Single-residue variants of an antibody Fv against a DUF3465 domain

The surface covered by this antibody Fv consists mainly of β-strands and an adjoining loop, with arginines lying among hydrophobic side chains. It belongs to a DUF3465 domain-containing protein from Verrucomicrobiota, and the sequence used may be a single domain of that protein. All structures and outcomes here come from computational prediction of each variant's interface, not from measurement.

Target sequence: MIINIGEYVHIIHRQLFQSDAQRHFVGTVEGHEGNLIRVKGYLFAMDSSHSQFVRREQLRTRIVALSDAVIVNVLPSHVKIDHITYTHRPNGDIHITDGTDWRFDITHL

Starting Fv: VH: EVQLVQSGAEVKKPGSSVKVSCKASGYTFTFSSIHWVRQAPGQGLEWIGEIEPVYGTPKYNQKFKDRATLTVDKSTSTAYMELSSLRSEDTAVYYCAREDNYPFYENLDVWGQGTLVTVSS VL: DIQMTQSPSSVSASVGDRVTITCKASQSIIDELAWYQQKPGKSPKLLIYKALGPQSGVPSRFSDSGSGTDFTLTISSLQPEDFATYFCQQVFSDHWTFGGGTKVEIK

Predicted complex (target, then binder):
Amino acid sequence: MIINIGEYVHIIHRQLFQSDAQRHFVGTVEGHEGNLIRVKGYLFAMDSSHSQFVRREQLRTRIVALSDAVIVNVLPSHVKIDHITYTHRPNGDIHITDGTDWRFDITHL
Amino acid sequence: EVQLVQSGAEVKKPGSSVKVSCKASGYTFTFSSIHWVRQAPGQGLEWIGEIEPVYGTPKYNQKFKDRATLTVDKSTSTAYMELSSLRSEDTAVYYCAREDNYPFYENLDVWGQGTLVTVSS
Amino acid sequence: DIQMTQSPSSVSASVGDRVTITCKASQSIIDELAWYQQKPGKSPKLLIYKALGPQSGVPSRFSDSGSGTDFTLTISSLQPEDFATYFCQQVFSDHWTFGGGTKVEIK
């Protein structure tokens, strides 16, 4: 996968076991080397008590090793990545939005 | 085996500076931030700051921002904490600790042995 | 800053006792909390990261509960090696903070 500096990404660590925590990351690619990418953005962690993803407040920098356990979705350049929110619909659908009419269905990811 | 090995104990006079080293082994140094935490005698733990090792980007507890300097040397897999303008209340054990970053977990999973810094006239 | 208020500050207990330690956050941290054990003269050791549960090698007698602002660490049957100081820590905010600690002592 070719990922360029300055691109917006949504990163999922696949849940291989039921006990694995569900964590997503949304951010901007700042660098890469081999299979490593450096991203700056926000962590979204599952609040299991309410079955909803919640954004951690703090802007974080993470080094992510790309592997078959990691899904990287490149987001369109018009997305307001600082405004990403998760919408959990009653039918079980999950979308991410940025407060505009853009949305991205992640229900089956 | 993942290890953080710190420099030895130091005795300092008020007004001077101390630089504590923390050498990492058993993992890829650039994968995880290094945190610094201190513990005064008989007291709790106090977070000083962290340093991201790829670009050497530090983040500080506001209490220490004017006096603490965090650095890394990637070539030796070593993190450093320098504290200036020492006072007697800076007497403490100073720990380095690794942030667990896999997969996006944030906790301090490996700690150094601690470095006692004694500030006395 | 998110303040972590830990209680009690100390507890005297016997082997086999059930010990409960509480930690209150000044605002919601959801489940972004860690527990550490520190034996005398040693560095702290990660015991439980709430989001993952107990770490590898942690005995099953250690458990945690709570979410939001109120958290507990329970030792169901205290063993001789459990006499130590226990700290909670929030990792939710950009400025990490620890609770004041709870010293578990031999009665």

Binder residues are marked HC (heavy chain) or LC (light chain), and numbering is sequential along each chain rather than by an antibody scheme. Each mutant is made from, and compared with, the running best, which is initially the starting Fv.

LC Ile30Gly removes a CDR-L1 side chain that rests against target Asp47 and Val54. The mutant underperforms in silico and is set aside. It cannot be placed reliably on the target, so its contacts are unknown, but lost packing and a more flexible loop are both plausible causes.

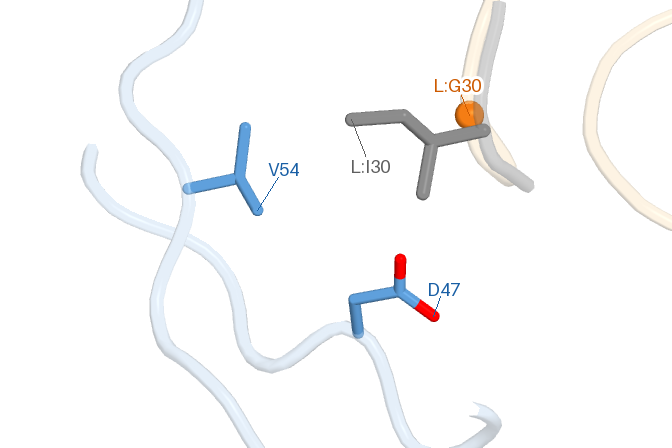
LC Ile30Gly is overlaid on the earlier pose near target Asp47 and Val54, with the old side chain gray, the new residue orange and target residues blue. Throughout, dashed lines are the polar contacts of just the one model drawn; the text goes by what most predictions agree on, which may be fewer bonds.

HC Glu106Tyr replaces a CDR-H3 glutamate that forms salt bridges with target Arg56, Arg60 and Arg62. The change is predicted to be advantageous, and this mutant becomes the running best. The tyrosine lies against target Leu43, Gln58, Arg60 and Arg62. Nearby, HC Glu99 gains a salt bridge to target Arg60, while LC Val91 and LC Phe92 lose backbone hydrogen bonds to target Arg56. An aromatic ring probably suits this site because it covers the leucine and the arginine side chains, leaving charge pairing to a neighbor.

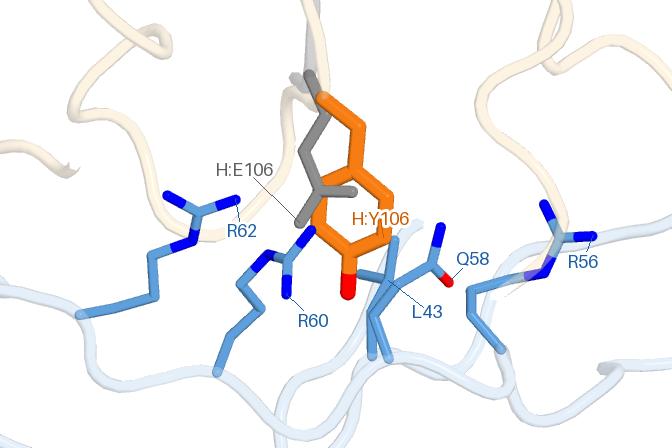
HC Glu106Tyr is shown with target Leu43, Arg56, Gln58, Arg60 and Arg62.

HC Glu99Ile puts a hydrophobic residue in place of the CDR-H3 acid now paired with target Arg60 and Arg62. It is computed to be strongly unfavorable and is dropped. No dependable model of the complex results. The likely cost is that the closely spaced arginines lose a countercharge, which isoleucine cannot supply.

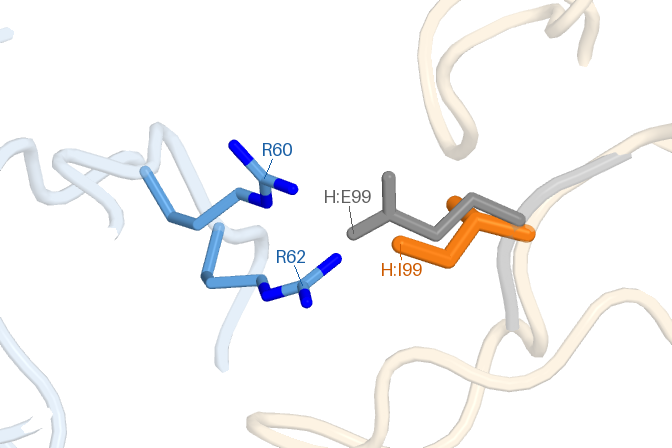
HC Glu99Ile is superimposed on the earlier pose beside target Arg60 and Arg62.

In CDR-L3, LC Phe92Trp enlarges a residue whose ring contacts target Arg56 and which makes a backbone hydrogen bond with target Gln58. The change is predicted to be tolerated, without enough benefit to be kept. Tryptophan reaches target Val54 as well as Arg56, and the backbone bond moves to Arg56. Losses elsewhere, including the hydrogen bond from LC Tyr49 to target Arg23, may cancel the extra coverage.

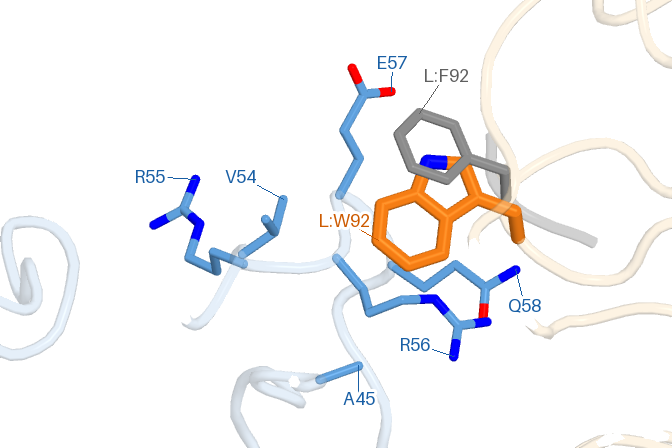
LC Phe92Trp appears with target Ala45 and the stretch from Val54 to Gln58.

LC Trp96His shrinks a CDR-L3 residue that only grazes target Gln58 and Arg60. This mutant underperforms the running best in silico. Histidine keeps a marginal contact with target Arg60, while HC Tyr106 and LC Val91 both lose their interactions with target Gln58. The tryptophan may therefore act mostly by supporting its neighbors, despite having little direct contact.

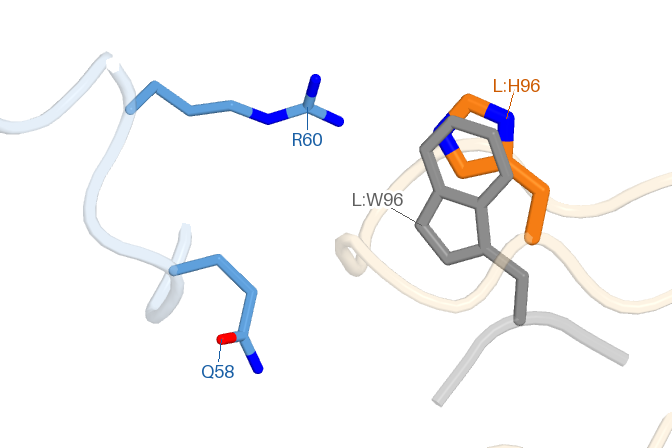
LC Trp96His is drawn next to target Gln58 and Arg60.

HC Thr30Glu introduces an acid at a CDR-H1 position that has a backbone hydrogen bond with target Arg38. The computed effect is neutral, and threonine stays. The glutamate finds no lasting partner, which suggests that merely placing an acid near an arginine does not secure a salt bridge.

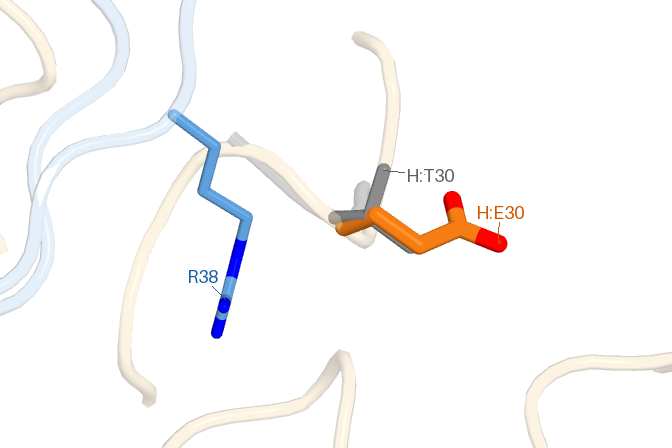
HC Thr30Glu is shown with target Arg38.

LC Ile30Trp places a large aromatic residue where isoleucine, in the running best, contacts target Asp47, Val54 and Arg56. It is predicted to be damaging and is not retained. The binding geometry is too uncertain to assign contacts. Since glycine also falls short here, the site seems to prefer a side chain of intermediate size.

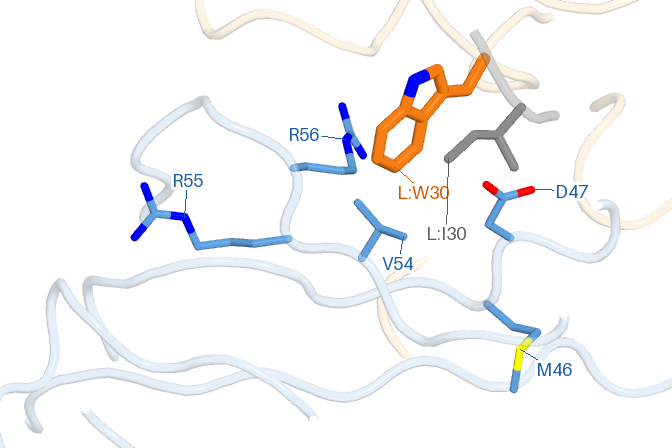
LC Ile30Trp appears with target Met46, Asp47, Val54, Arg55 and Arg56.

HC Phe104Met exchanges a CDR-H3 ring, seated against target His13, Arg23, His24, Phe25 and Leu43, for a flexible hydrophobic chain. The mutant performs on a par with the running best in silico, so phenylalanine remains. Methionine covers much the same patch, adding target Ile11 and giving up Leu43, and the backbone hydrogen bond to target Arg23 persists. Hydrophobic bulk appears to matter more here than aromaticity.

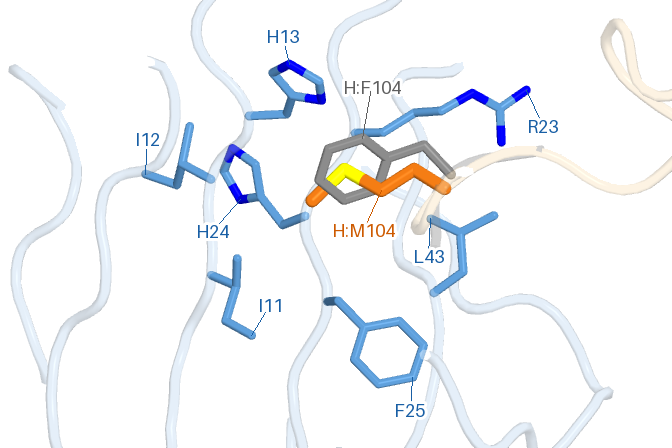
HC Phe104Met is shown among target Ile11, Ile12, His13, Arg23, His24, Phe25 and Leu43.

HC Phe31Val shortens a CDR-H1 side chain that lies on target Leu36 and Ile63. The change is predicted to be tolerated but is not carried forward. Valine only brushes target Ile63, and HC Val54 loses contact with target Arg38. That so little follows from these losses suggests this part of the interface contributes modestly.

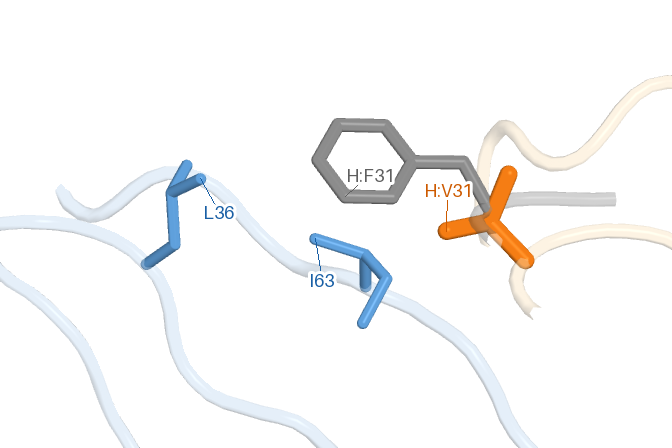
HC Phe31Val is drawn beside target Leu36 and Ile63.

Also in CDR-H1, HC Ser33Tyr replaces a small residue that has no consistent contact with the target. The mutant outperforms the running best by a wide margin in silico and takes its place. The ring settles against target Arg60, and the hydroxyl hydrogen-bonds to the backbone of target Thr61. HC Glu52 trades its salt bridge with target Arg38 for contact with Thr61, and hydrogen bonds appear from HC Tyr55 to target Arg38 and from LC Ser67 to target Ser49. Tyrosine probably spans a gap that serine cannot, providing packing and a polar anchor together.

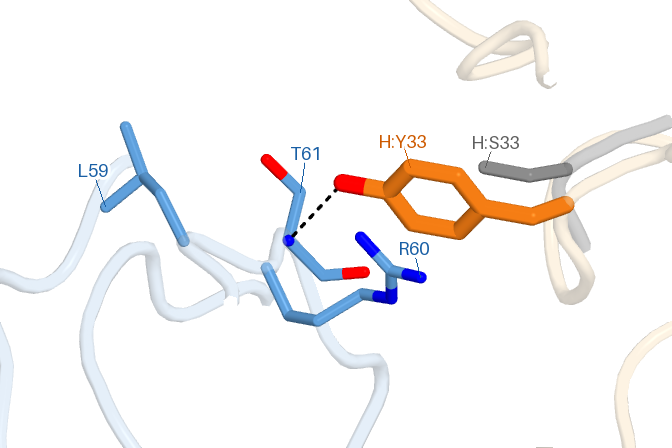
HC Ser33Tyr is shown with target Leu59, Arg60 and Thr61.

HC Pro103His alters a CDR-H3 proline that sits against target His13. It is computed to be unfavorable, and proline is kept. Histidine still meets target His13, but HC Tyr102 no longer packs there, and HC Tyr55 loses its hydrogen bond to target Arg38. Proline's restricted backbone may help hold the loop in a useful shape.

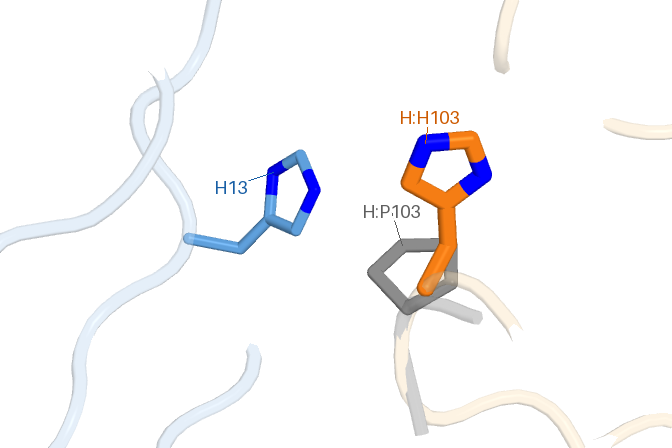
HC Pro103His appears next to target His13.

LC Val91Ser puts a small polar residue at a CDR-L3 position linked to target Gln58 by a backbone hydrogen bond. In silico the mutant underperforms, leaving the running best unchanged. The backbone bond survives, LC Asp31 gains a salt bridge to target Arg23, and LC Ser67 loses its bond to target Ser49. These contacts do not clearly explain the decline.

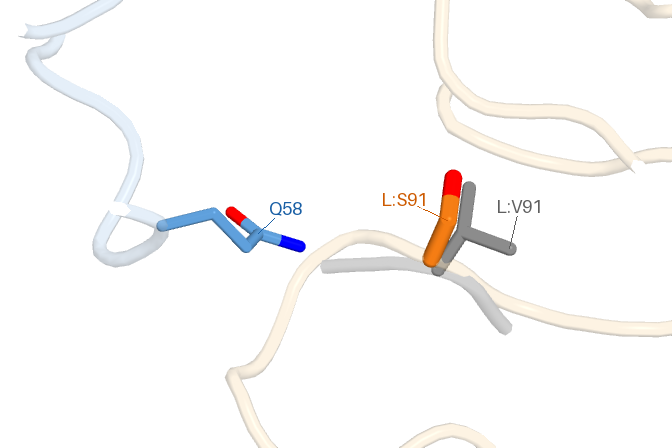
LC Val91Ser is drawn with target Gln58.

HC Tyr106Asp returns an acid to the position where tyrosine now covers target Leu43, Arg56, Gln58 and Arg60. The change is predicted to be damaging and is discarded. Aspartate forms salt bridges with target Arg56 and Arg62 but does not reach Leu43. Other CDR-H3 contacts also disappear: HC Asn101 with target Ile63, HC Phe104 with target Phe25, and HC Tyr105 with target Arg62. Both acids tried here rank below tyrosine, so filling the site seems to be worth more than pairing its charges.

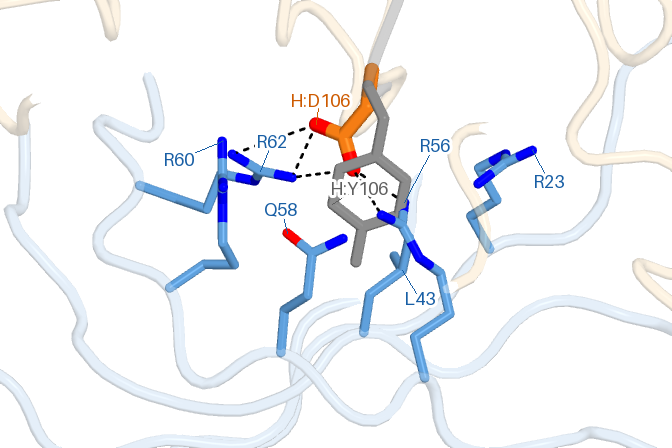
HC Tyr106Asp is shown with target Arg23, Leu43, Arg56, Gln58, Roman-type neighbors Arg60 and Arg62.

HC Asn101Asp converts a CDR-H3 amide, hydrogen-bonded to the backbone of target Ile63, into a carboxylate. It is computed to be neutral and is not adopted. Aspartate, which lacks the amide's donor group, loses the bond and only skims Ile63. Meanwhile HC Pro103 moves from target His13 to Arg62 and Val64, a rearrangement that may compensate.

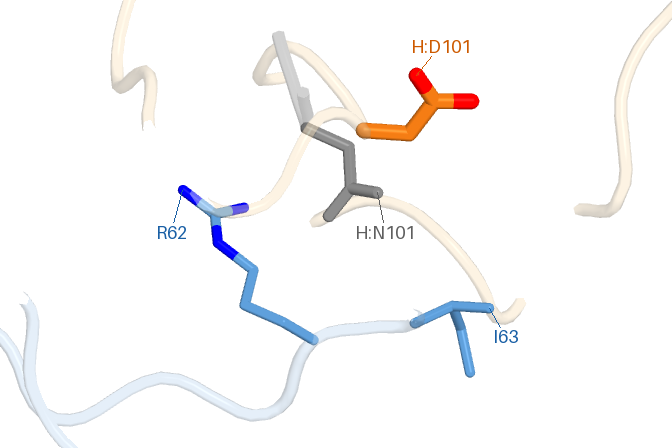
HC Asn101Asp appears beside target Arg62 and Ile63.

In CDR-H2, HC Glu52Asp shortens an acid that leans on target Thr61. The change is predicted to be tolerated, and the running best stands. Aspartate hydrogen-bonds to Thr61, and HC Lys59 no longer sits close to the similarly charged target Arg60, but the bond from LC Ser67 to target Ser49 is lost. Either acid seems adequate here.

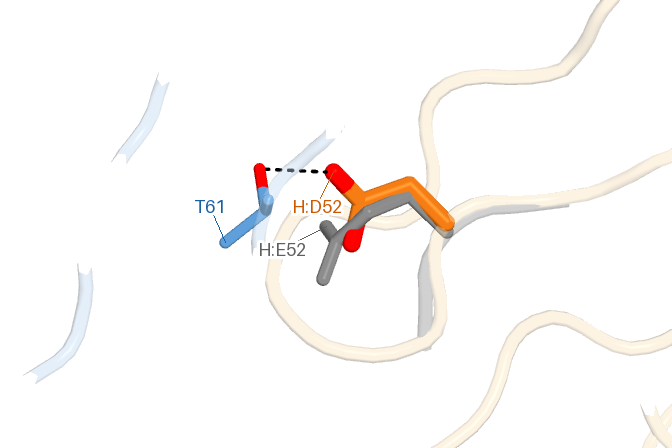
HC Glu52Asp is drawn with target Thr61.

HC Tyr102Asp replaces a CDR-H3 tyrosine that both rests on and hydrogen-bonds to target His13. The change is computed to be favorable and joins the running best. The new residue makes a backbone hydrogen bond with target Arg62, as does HC Asp100, while HC Asn101 gains packing against target Ile63 and HC Pro103 against target Phe25. CDR-H2 gives up contacts with target Arg38 and Thr61. The aspartate forms no salt bridge, so the gain probably reflects a reseating of CDR-H3 on the strands, perhaps helped by the positive charge of this surface.

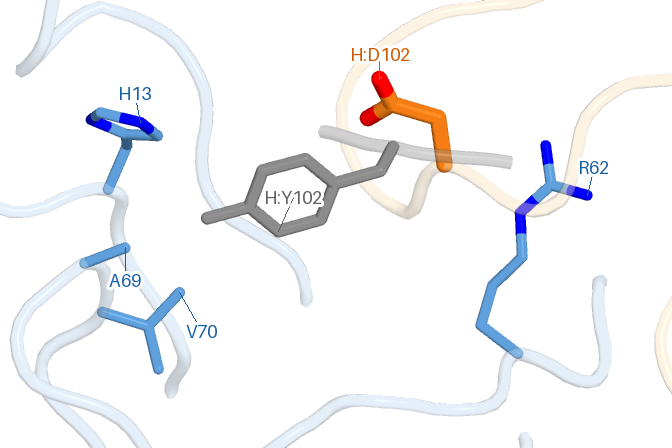
HC Tyr102Asp is shown with target His13, Arg62, Ala69 and Val70.

LC Leu52Lys adds a positive charge at a CDR-L2 position with no persistent target contact. The mutant matches the running best in silico and is not kept. Lysine likewise engages nothing, presumably because the position lies too far from the target.

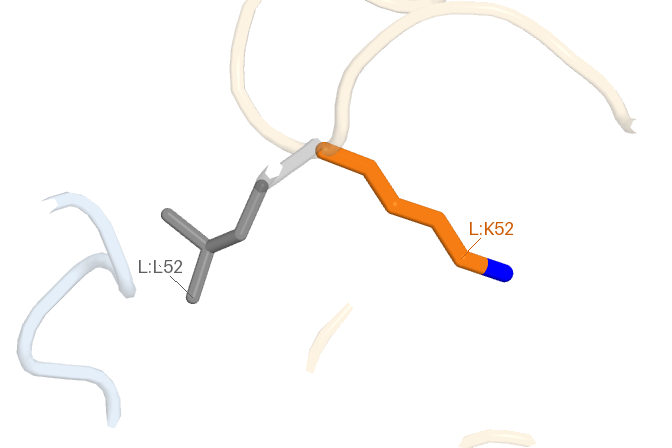
LC Leu52Lys is shown with the earlier binder overlaid on the new pose and no target residue near enough to draw.

The best design overall carries HC Ser33Tyr/Tyr102Asp/Glu106Tyr with the light chain unchanged. It far outperforms the starting Fv in silico, and its interface is predicted with confidence.

Final Fv: VH: EVQLVQSGAEVKKPGSSVKVSCKASGYTFTFSYIHWVRQAPGQGLEWIGEIEPVYGTPKYNQKFKDRATLTVDKSTSTAYMELSSLRSEDTAVYYCAREDNDPFYYNLDVWGQGTLVTVSS VL: DIQMTQSPSSVSASVGDRVTITCKASQSIIDELAWYQQKPGKSPKLLIYKALGPQSGVPSRFSDSGSGTDFTLTISSLQPEDFATYFCQQVFSDHWTFGGGTKVEIK

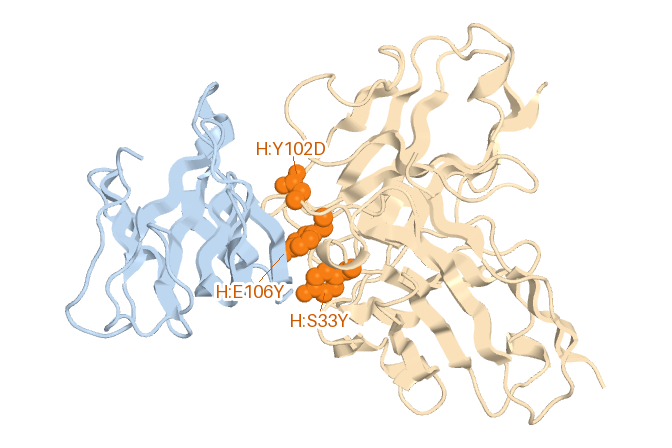
The final complex is shown with the target pale blue, the binder pale orange and the side chains that differ from the start as orange spheres.

The predictions favor a binder that meets this target's arginines with both aromatic packing and well-placed acids. Tyrosine is preferred at HC 33, where it reaches target Arg60 and the Thr61 backbone, and at HC 106, where it covers target Leu43, Arg56 and Gln58. HC Glu99 supplies the countercharge for target Arg60 and Arg62, while LC Asp31 and LC Glu32, which are not varied here, pair with target Arg23 and Arg56. Elsewhere in CDR-H3, the models favor aspartate over tyrosine at HC 102 and proline over histidine at HC 103, and they accept either phenylalanine or methionine at HC 104. The light chain does best with a medium-sized hydrophobic residue at LC 30 and with LC Val91 and LC Trp96 intact.

The changes to avoid, by these predictions, are replacing the HC 99 acid with a hydrophobic residue, putting an acid at HC 106, and making LC 30 very small or very large. The changes tried at HC 30, 31 and 52 and at LC 52 and 92 make little computed difference, so those positions appear to offer more freedom.